Computed substitutions in a minibinder against the toxin RelE1

The target is the toxin RelE1 from Brevundimonas.

Target sequence: MNYRVRLLPPARSDLIRVSNFLAEVSPGAALRAADVLDKALRTLAMFPERAPKNRIGGRDMIVRFGQAGYVIRYRVVGADVIVTRIFHTLEDRSA

Starting binder sequence: NNEEEEENEPASVEEFQAALKSAEEIADEILSDPDLFLTASEIAAAVREELKKKHPEASKYLVEFVVKIIMILMAGEIEEFLEKQAEKAAAQ

Backbone model:
């Protein structure tokens, strides 16, 4: 009973922005970070409620790699995991 | 050691964006073909091979990175493709 993981447009834009930054710094590190993110998203497909709900009913999954990490902001809707934002640890999170 | 030096060769924003756009177009074409029967790994491999043809100067690390990112971005579409493929197999 796997959930389908879907990225909303803001989360797609977030991932592209972070990926641009990482590729300019180190493509090898960028690839390792993408692998960590992919594994985290697969974990959400199996265990979507592992992260506690935040104040607004969404959930934040924190994913670490080296000195950095991602915050995956998502909601569970039916059989879908809807990813609304993907932040890098050093990014401004205001929208 | 040539292979490890390529791992850290930086990619410009322009190179990454061009490769990513190509990968999206390639994946869209694959996922829209009703006659294909592919696993997720085979979809990734097909995108990789076509991306290499379109961007022969791209490093292998850039190509691998772009393929990984497009598989994440299009995970929902890929799941739908795989579900339809399984339905077709069961109907035969």
């Amino acid at each position: 009973m796997n959930y389908r993981v879907r990225l909303l447009p803001p989360a797609r834009s977030d991932l592209i922005r972070v990926s641009n930054f990482l590729a300019e710094v180190s493509p090898g590190a960028a690839l390792r970070a993408a692998d960590v993110l992919d594994k985290a998203l697969r974990t959400l497909a199996m265990f979507p409620e592992r992260a506690p709900k935040n104040r607004i009913g969404g959930r934040d999954m924190i994913v670490r790699f080296g000195q950095a990490g991602y915050v995956i902001r998502y909601r569970v809707v039916g059989a879908d995991v809807i990813v609304t934002r993907i932040f890098h640890t050093l990014e401004d999170r205001s929208a | 050691n040539n292979e490890e030096e390529e791992e850290n060769e930086p990619a410009s924003v322009e190179e990454f964006q061009a490769a990513l756009k190509s990968a999206e177009e390639i994946a869209d074409e694959i996922l829209s073909d009703p006659d294909l029967f592919l696993t997720a790994s085979e979809i990734a491999a097909a995108v990789r091979e076509e991306l290499k043809k379109k961007h022969p100067e791209a490093s292998k690390y850039l190509v691998e990175f772009v393929v990984k990112i497009i598989m994440i971005l299009m995970a929902g579409e890929i799941e739908e493709f795989l579900e339809k493929q399984a339905e077709k197999a069961a109907a035969q």

Every structure and every binding effect described here was computed, and none was measured.

Where Glu9Asn + Glu80Gly was made in the starting design, which was the current lead, the binder's predicted affinity was about preserved. Position 9 lies in the loop after helix 1, and both Glu and Asn there only grazed the target's Pro27. Position 80, on helix 4, went from slight contact with the target's Arg4 to none, while the neighboring binder residue Glu79 formed a salt bridge with that arginine. This may have offset the loss. The starting design remained the lead.

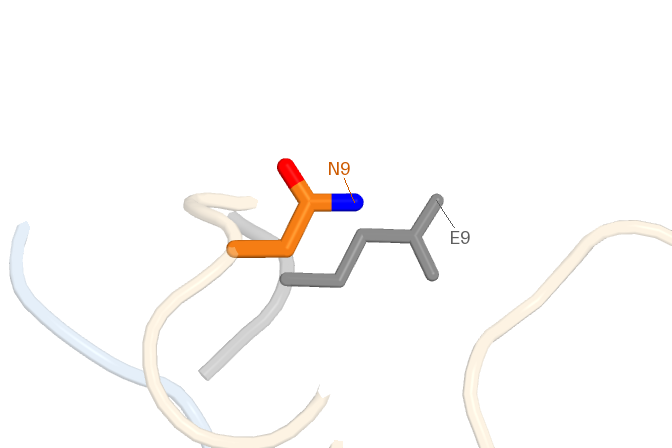
Close-up of Glu9Asn, with the old side chain in gray and the new one in orange; no target residue is close enough to be drawn. In every panel, a dashed line is a polar contact in that particular model; a bond that most other predictions lack is treated as absent in the text.

Next to the current lead, the Pro10Tyr + Lys68Phe variant was predicted to bind the target far worse. Pro10, in the loop before helix 2, had rested on the target's Glu24; Tyr10 moved to Val25, Ser26 and Pro27. On helix 4, Lys68 had lain along Ala34, Asp35 and Asp38 of the target, with a salt bridge to Asp35. Phe68 kept only Ala34, probably because a neutral ring cannot pair with acidic residues. The two changes came together, so their shares are unknown, and neither was kept.

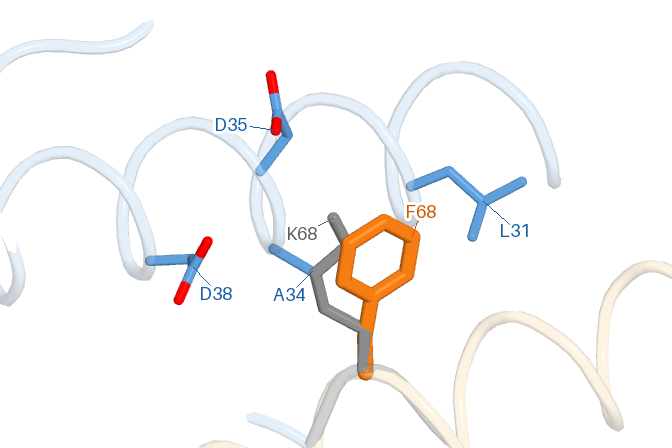
Close-up of Lys68Phe with the target's Leu31, Ala34, Asp35 and Asp38.

Binding to the target under Phe16Ile + Ile72Arg + Gly76Ile was predicted to be impaired, by a plain margin. On helix 2, Phe16 had covered the target's Ser19, Asn20 and Ala23, whereas Ile16 reached Ala23 and Glu24. On helix 4, Ile72 had sat among Leu15, Leu37 and Asp38. Arg72 gained a salt bridge with Asp38 but came close to the target's Arg42, and that repulsion may have cost more than the bridge returned. Ile76 added contact with Arg4 and Arg6. The lead was unchanged.

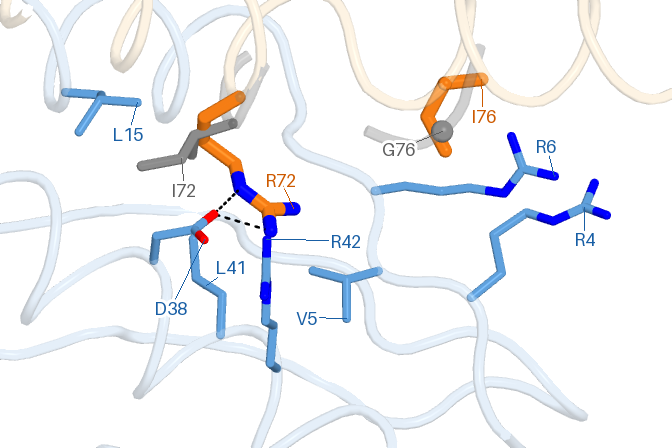
Close-up of Ile72Arg and Gly76Ile with the target's Arg4, Val5, Arg6, Leu15, Asp38, Leu41 and Arg42.

Phe65Trp + Ala75Arg, applied to this binder, was predicted to yield a much looser binder of the target. Both positions are on helix 4. Trp65 stayed against the target's Ser19, Ala23, Ala30 and Leu31 but lost Ala34, which Phe65 had also touched. Arg75 formed a salt bridge with the target's Asp38, again with Arg42 nearby. The larger ring may have fitted less well, though the contacts do not settle which substitution did the harm. Both were dropped.

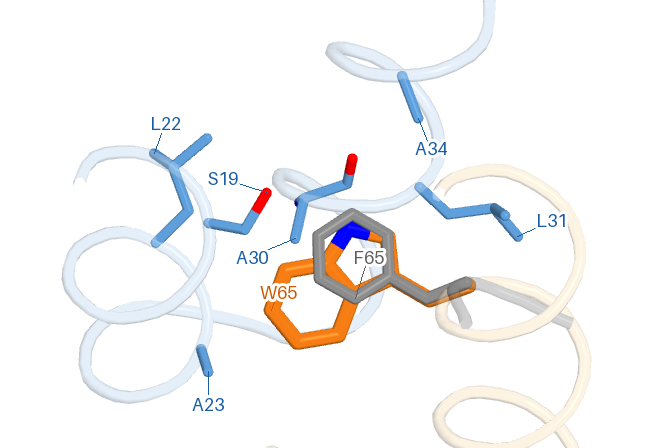
Close-up of Phe65Trp with the target's Ser19, Leu22, Ala23, Ala30, Leu31 and Ala34.

Where Glu9Thr + Leu62His was made, this binder's predicted affinity climbed, by a plain margin. Thr9 made the same faint contact with the target's Pro27 as Glu9 had. On helix 4, Leu62 had no steady contact, and His62 just reached Pro27. Elsewhere, the binder's Val13 gained Asn20 of the target and Phe65 gained Leu22, while Leu20 lost Ile16 and Phe65 lost Leu31. These small exchanges do not really explain the gain. Both substitutions were carried forward, giving a new lead.

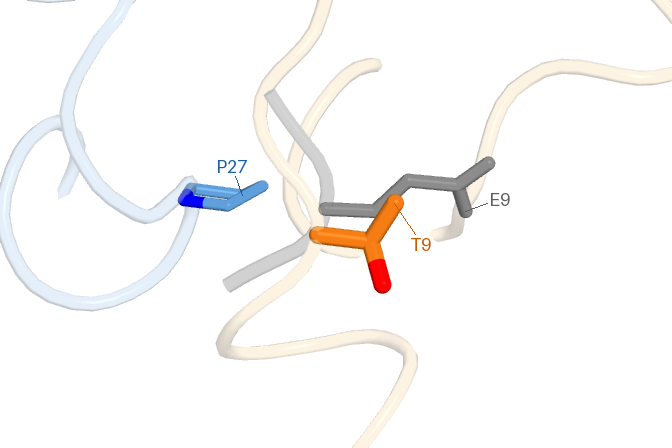
Close-up of Glu9Thr with the target's Pro27.

Next to the current lead, the Leu20Glu + Glu80Asp + Glu83Lys variant was predicted to bind the target far worse. Leu20, on helix 2, had lightly touched the target's Ile16, and Glu20 made no steady contact; a charged side chain is a poor partner for isoleucine. On helix 4, Asp80 gained a salt bridge with the target's Arg4, but Lys83 gave up the one Glu83 had made there. The binder's Glu7 also lost its contacts with Gly28 and Arg32. With three changes at once, the main cause is unresolved. None was retained.

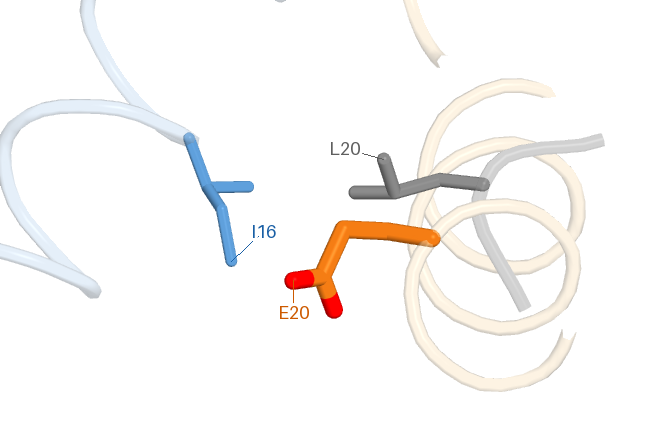
Close-up of Leu20Glu with the target's Ile16.

Binding to the target under Ser59Met + Glu80Trp was predicted to be severely impaired. Ser59, in the loop before helix 4, had brushed the target's Pro27, and Met59 did not. Trp80 lay against Arg4, where Glu80 had only skimmed Arg6. Several binder residues even gained contacts, among them Phe16 and Leu20, both with Ile16. Against that, Glu7 lost its backbone pairing with Gly28 and its salt bridge with Arg32. Why changes on helix 4 and its leading loop should unsettle helix 1 is not evident from the contacts. The lead stood.

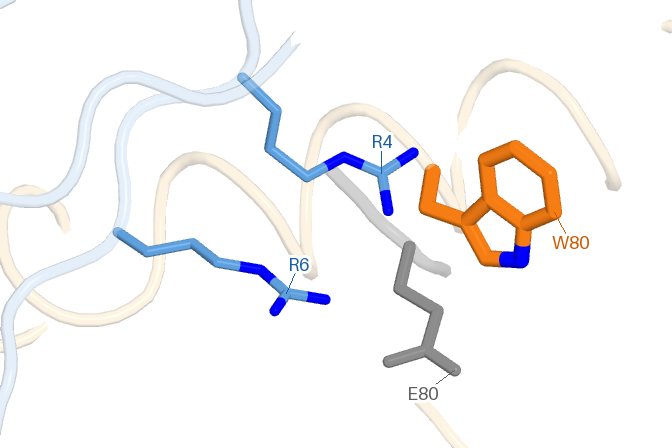
Close-up of Glu80Trp with the target's Arg4 and Arg6.

Glu7Trp + Ile69Leu, applied to this binder, was predicted to yield a far looser binder of the target. On helix 1, Glu7 had paired backbone to backbone with the target's Gly28 and formed a salt bridge with Arg32. Trp7 only grazed Pro27 and Gly28, and, being uncharged, it could not replace the bridge. The binder's Pro10 and Ala11 also lost their contacts with Glu24, Val25 and Ala23. On helix 4, Leu69 kept Ser19 and added Leu15, so the contacts point toward position 7, without proving it. Both substitutions were discarded.

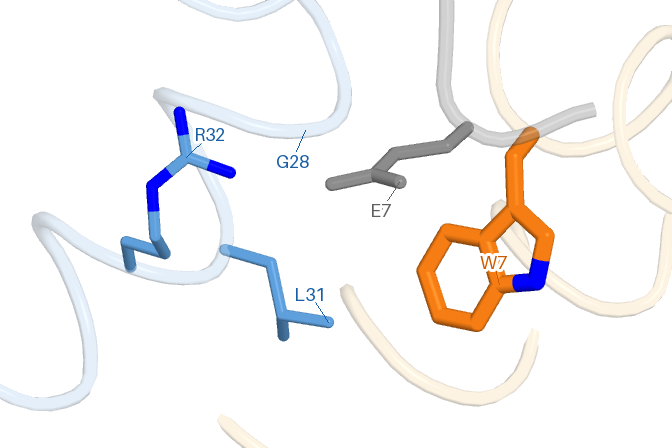
Close-up of Glu7Trp with the target's Gly28, Leu31 and Arg32.

Where Pro10Asn + Tyr61His was made, this binder's predicted affinity slipped badly. Pro10 had been set against the target's Glu24 and Val25; Asn10 made no steady contact. Tyr61, on helix 4, had covered Pro27, and His61 covered both Pro27 and Gly28. Glu7 again lost its pairing with Gly28 and its bridge to Arg32. Since His61 kept its ground, the loss of the proline's nonpolar surface is the likelier cause, but the pair was not separated. The lead did not change.

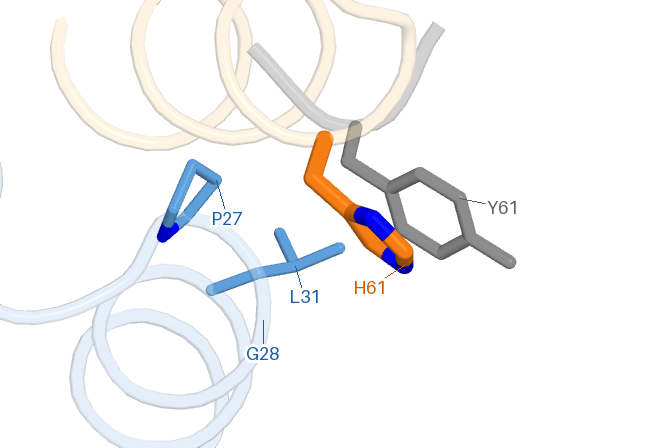
Close-up of Tyr61His with the target's Pro27, Gly28 and Leu31.

Next to the current lead, the Glu64Ala + Phe65His variant was predicted to bind the target better, by a plain margin. Both sites are on helix 4. Ala64 still rested on the target's Leu31, and a small nonpolar side chain may suit that leucine better than a charged one. His65 held Ser19 and Ala30 and gained Leu31, while giving up Leu22, Ala23 and Ala34. On helix 1, the backbone of Glu7 and the residue Asn8 each gained a hydrogen bond to Ser26. The two substitutions were not tested apart; both were carried forward into the new lead.

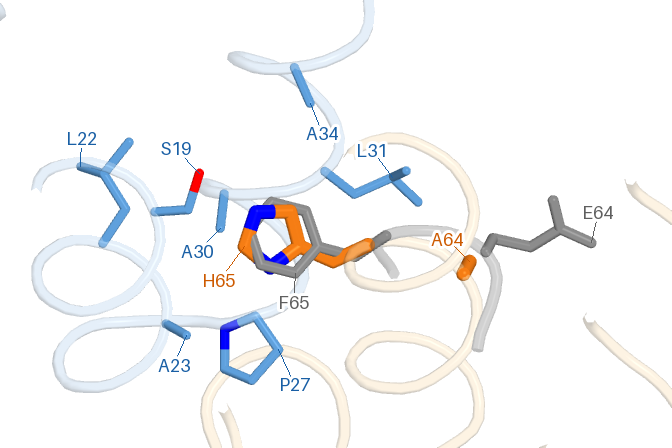
Close-up of Phe65His and Glu64Ala with the target's Ser19, Leu22, Ala23, Pro27, Ala30, Leu31 and Ala34.

Binding to the target under Lys68Arg + Glu83Gln was predicted to be about preserved. Lys68 now bridged both Asp35 and Asp38 of the target; Arg68 kept the bridge to Asp35 and still lay against Ala34 and Asp38. Gln83 lost the salt bridge Glu83 had made with Arg4, but the binder's Glu79 still paired with that arginine. Keeping a positive charge at position 68 probably mattered more than which residue supplied it. With no gain, the lead was left as it was.

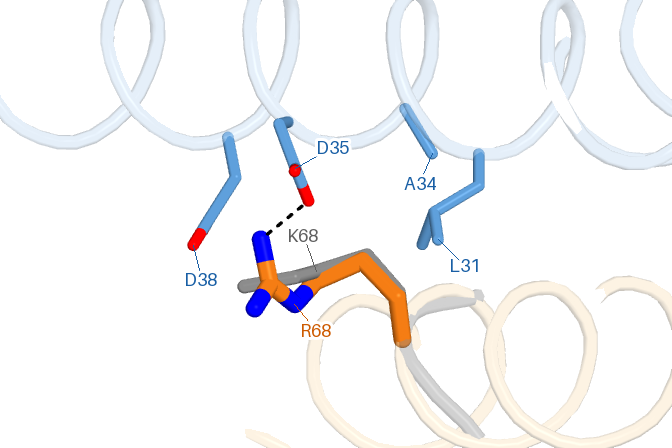
Close-up of Lys68Arg with the target's Leu31, Ala34, Asp35 and Asp38.

Phe16Leu + Lys68Phe + Glu79Lys, applied to this binder, was predicted to yield a far looser binder of the target. The model could not place this variant on the target reliably, so its new contacts cannot be read. What was at stake is clear from the lead: Phe16 against Ser19 and Asn20, Lys68 bridging Asp35 and Asp38, and Glu79 bridging Arg4. Removing one charge and reversing another at these salt bridges plausibly weakened the complex, though the three effects cannot be divided. None was adopted.

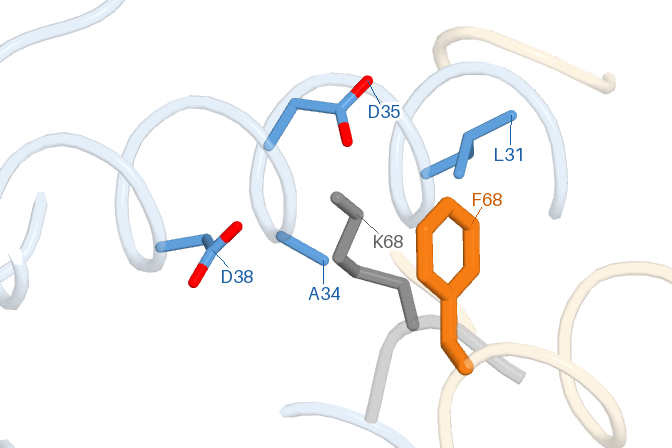
Close-up of Lys68Phe, the variant laid onto the earlier design's pose, with the target's Leu31, Ala34, Asp35 and Asp38.

Where Thr9Asp + Ile72Glu was made, this binder's predicted affinity slipped by a large margin. Here too the modelled complex was too uncertain for its contacts to be trusted. In the lead, Thr9 scarcely met the target's Pro27, while Ile72 was lodged against Leu15 and Asp38. A glutamate at 72 would bring negative charge toward an aspartate and a leucine, which is a reasonable explanation, although Asp9 was not tested separately. The lead was kept.

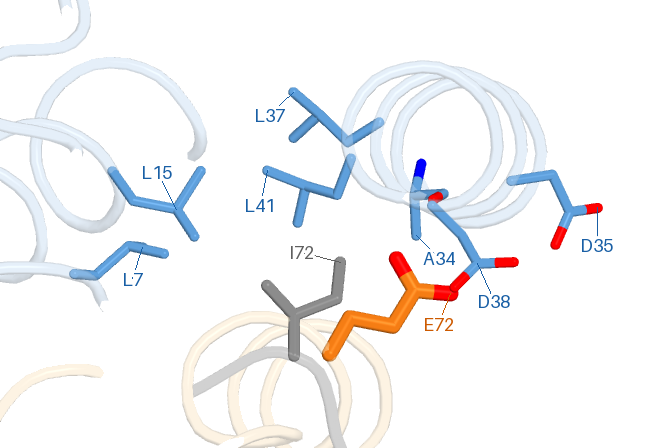
Close-up of Ile72Glu with the target's Leu7, Leu15, Ala34, Asp35, Leu37, Asp38 and Leu41.

Next to the current lead, the Ala11Ser + Glu83Tyr variant was predicted to bind the target far worse. Ala11, just before helix 2, had touched the target's Ala23 and shared a backbone-to-backbone hydrogen bond with it; Ser11 had no steady contact. Tyr83 lost the salt bridge with Arg4. Gln83 had lost that bridge too, at little predicted cost, so its absence alone is a weak explanation. The lost pairing at position 11 and the bulk of Tyr83 both remain possible causes. Neither substitution was kept.

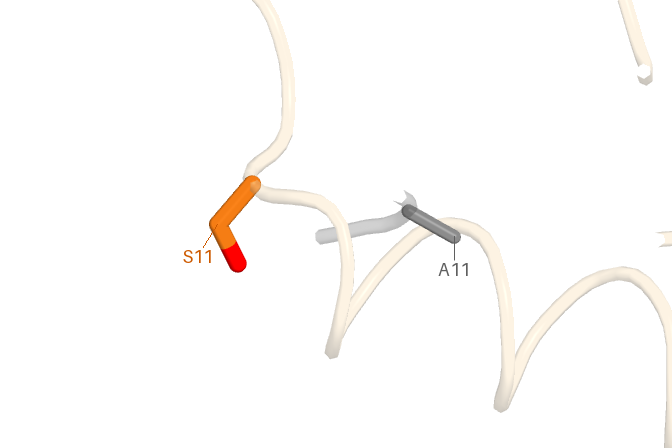
Close-up of Ala11Ser, the old binder laid onto the new pose; no target residue is close enough to be drawn.

Binding to the target under Gln17His + Glu83Ile was predicted to be roughly preserved. On helix 2, Gln17 had lightly touched the target's Ile16 and Asn20, and His17 held on to Ile16 alone. Ile83 made no steady contact in place of the bridge to Arg4. Little was lost at position 17 because little had been there, and Glu79 still faced Arg4, which may be why the binder tolerated the change at 83. The round brought no advantage, and the lead carried on unaltered.

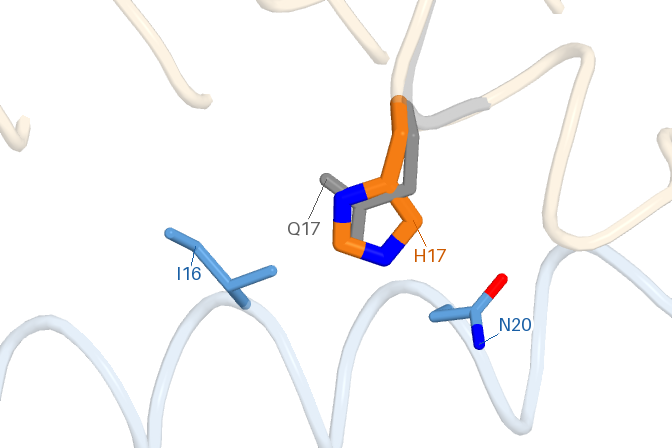
Close-up of Gln17His with the target's Ile16 and Asn20.

Pro10Asn + Val13His, applied to this binder, was predicted to yield a much looser binder of the target. Asn10 retained only a trace of the contact Pro10 had made with the target's Glu24. On helix 2, Val13 had leaned on Glu24; His13 formed a hydrogen bond to it and also met Asn20. That new bond did not rescue the design. Glu7 lost its backbone hydrogen bonds to Ser26 and Gly28, which may account for part of the drop. Both substitutions were set aside.

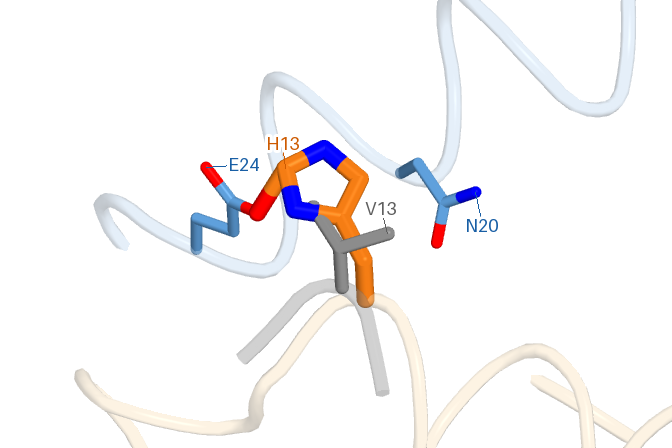
Close-up of Val13His with the target's Asn20 and Glu24.

Where Asn8Ser + Glu79Leu + Glu83Arg was made, this binder's predicted affinity slipped, by a plain margin. On helix 1, Asn8 had a hydrogen bond to the target's Ser26, and Ser8 merely brushed Val25. On helix 4, Leu79 and Arg83 replaced both glutamates that had bridged Arg4, and neither made steady contact. Losing both negative partners of that arginine together is a likely contributor, but the lost bond at position 8 may be another. The lead stayed in place.

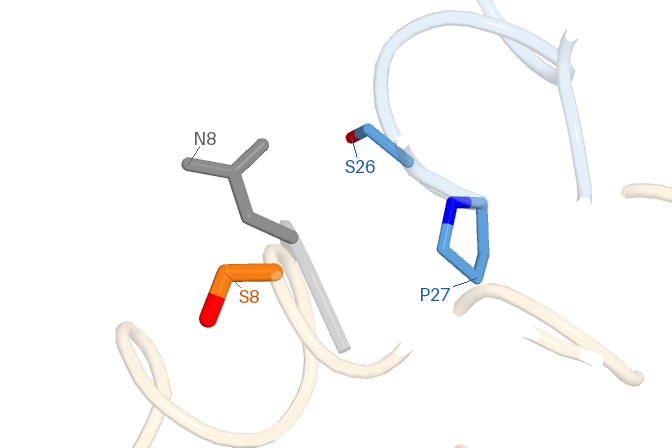
Close-up of Asn8Ser with the target's Ser26 and Pro27.

Next to the current lead, the Gln17Glu + Ala40Glu + Ile69Val variant was predicted to bind the target better, by a plain margin. Glu17 formed a hydrogen bond to the target's Asn20, which Gln17 had only grazed. On helix 3, Ala40 had no steady contact, and Glu40 made a salt bridge with Arg42, as opposite charges would favor. On helix 4, Val69 kept Leu15 but gave up Ser19. The new polar contacts fit the gain, though no single substitution can claim it. All three were carried forward.

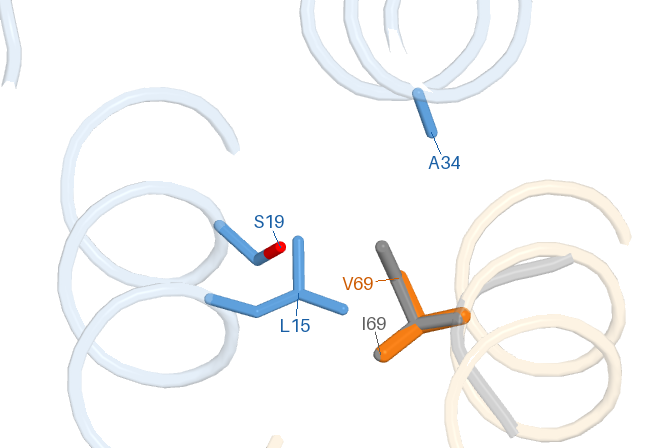
Close-up of Ile69Val with the target's Leu15, Ser19 and Ala34.

This last variant was the best design overall, predicted to bind far better than the starting one. It carries Glu9Thr, Gln17Glu, Ala40Glu, Leu62His, Glu64Ala, Phe65His and Ile69Val.

Final binder sequence: NNEEEEENTPASVEEFEAALKSAEEIADEILSDPDLFLTESEIAAAVREELKKKHPEASKYHVAHVVKVIMILMAGEIEEFLEKQAEKAAAQ

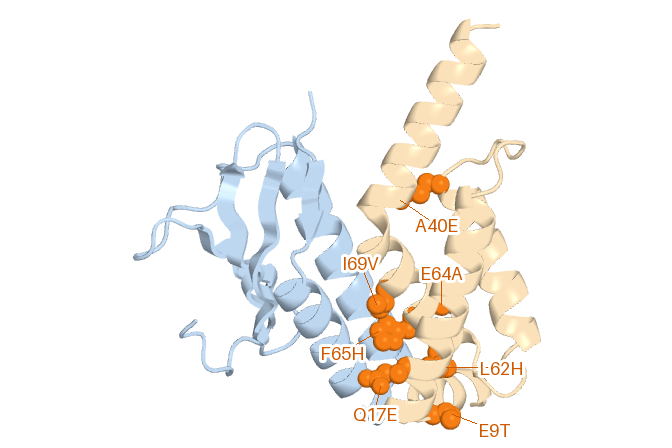
The whole final complex, with the target in pale blue, the binder in pale orange and the side chains that differ from the start as orange spheres.

Taken together, the predictions favor a binder that matches this target's charges around a nonpolar center. On helix 4, position 68 wants a positive side chain facing the target's Asp35 and Asp38: Lys and Arg served about equally, while both variants with Phe did far worse, each in company with other changes. Positions 79 and 83 face Arg4 and suit glutamate. Position 83 could lose its charge to Gln or Ile while Glu79 remained, but the variants that altered Glu79 all fell. Glu7 opposite Arg32 and Glu40 opposite Arg42 follow the same logic.

Between these charges, position 72 calls for a nonpolar side chain such as Ile against Leu15; the variants with Arg and Glu there both lost ground. Leu20 against Ile16 and Leu73 against Leu15 and Ile16 belong to the same nonpolar center, as does position 69, where Val appears in the best design. Phe16 is best left alone, since the variants with Ile and Leu were both weaker. Position 65 took His in an improved design, and Trp in a much weaker one.

At the loop leading into helix 2, Pro10 and Ala11 look worth keeping: every variant that replaced either was far worse, though always alongside another change. Asn8 and the backbone of Glu7 hold Ser26 and Gly28, and designs that lost the Glu7 contacts tended to fall sharply. The things to avoid, on these predictions, are charge at position 72, loss of the positive charge at 68, removal of both glutamates facing Arg4, and disturbance of the segment from Glu7 to Ala11, except at position 9, where Asn and Thr were both accepted. Because substitutions were always made in groups, these remain leanings, and testing them singly would sharpen them.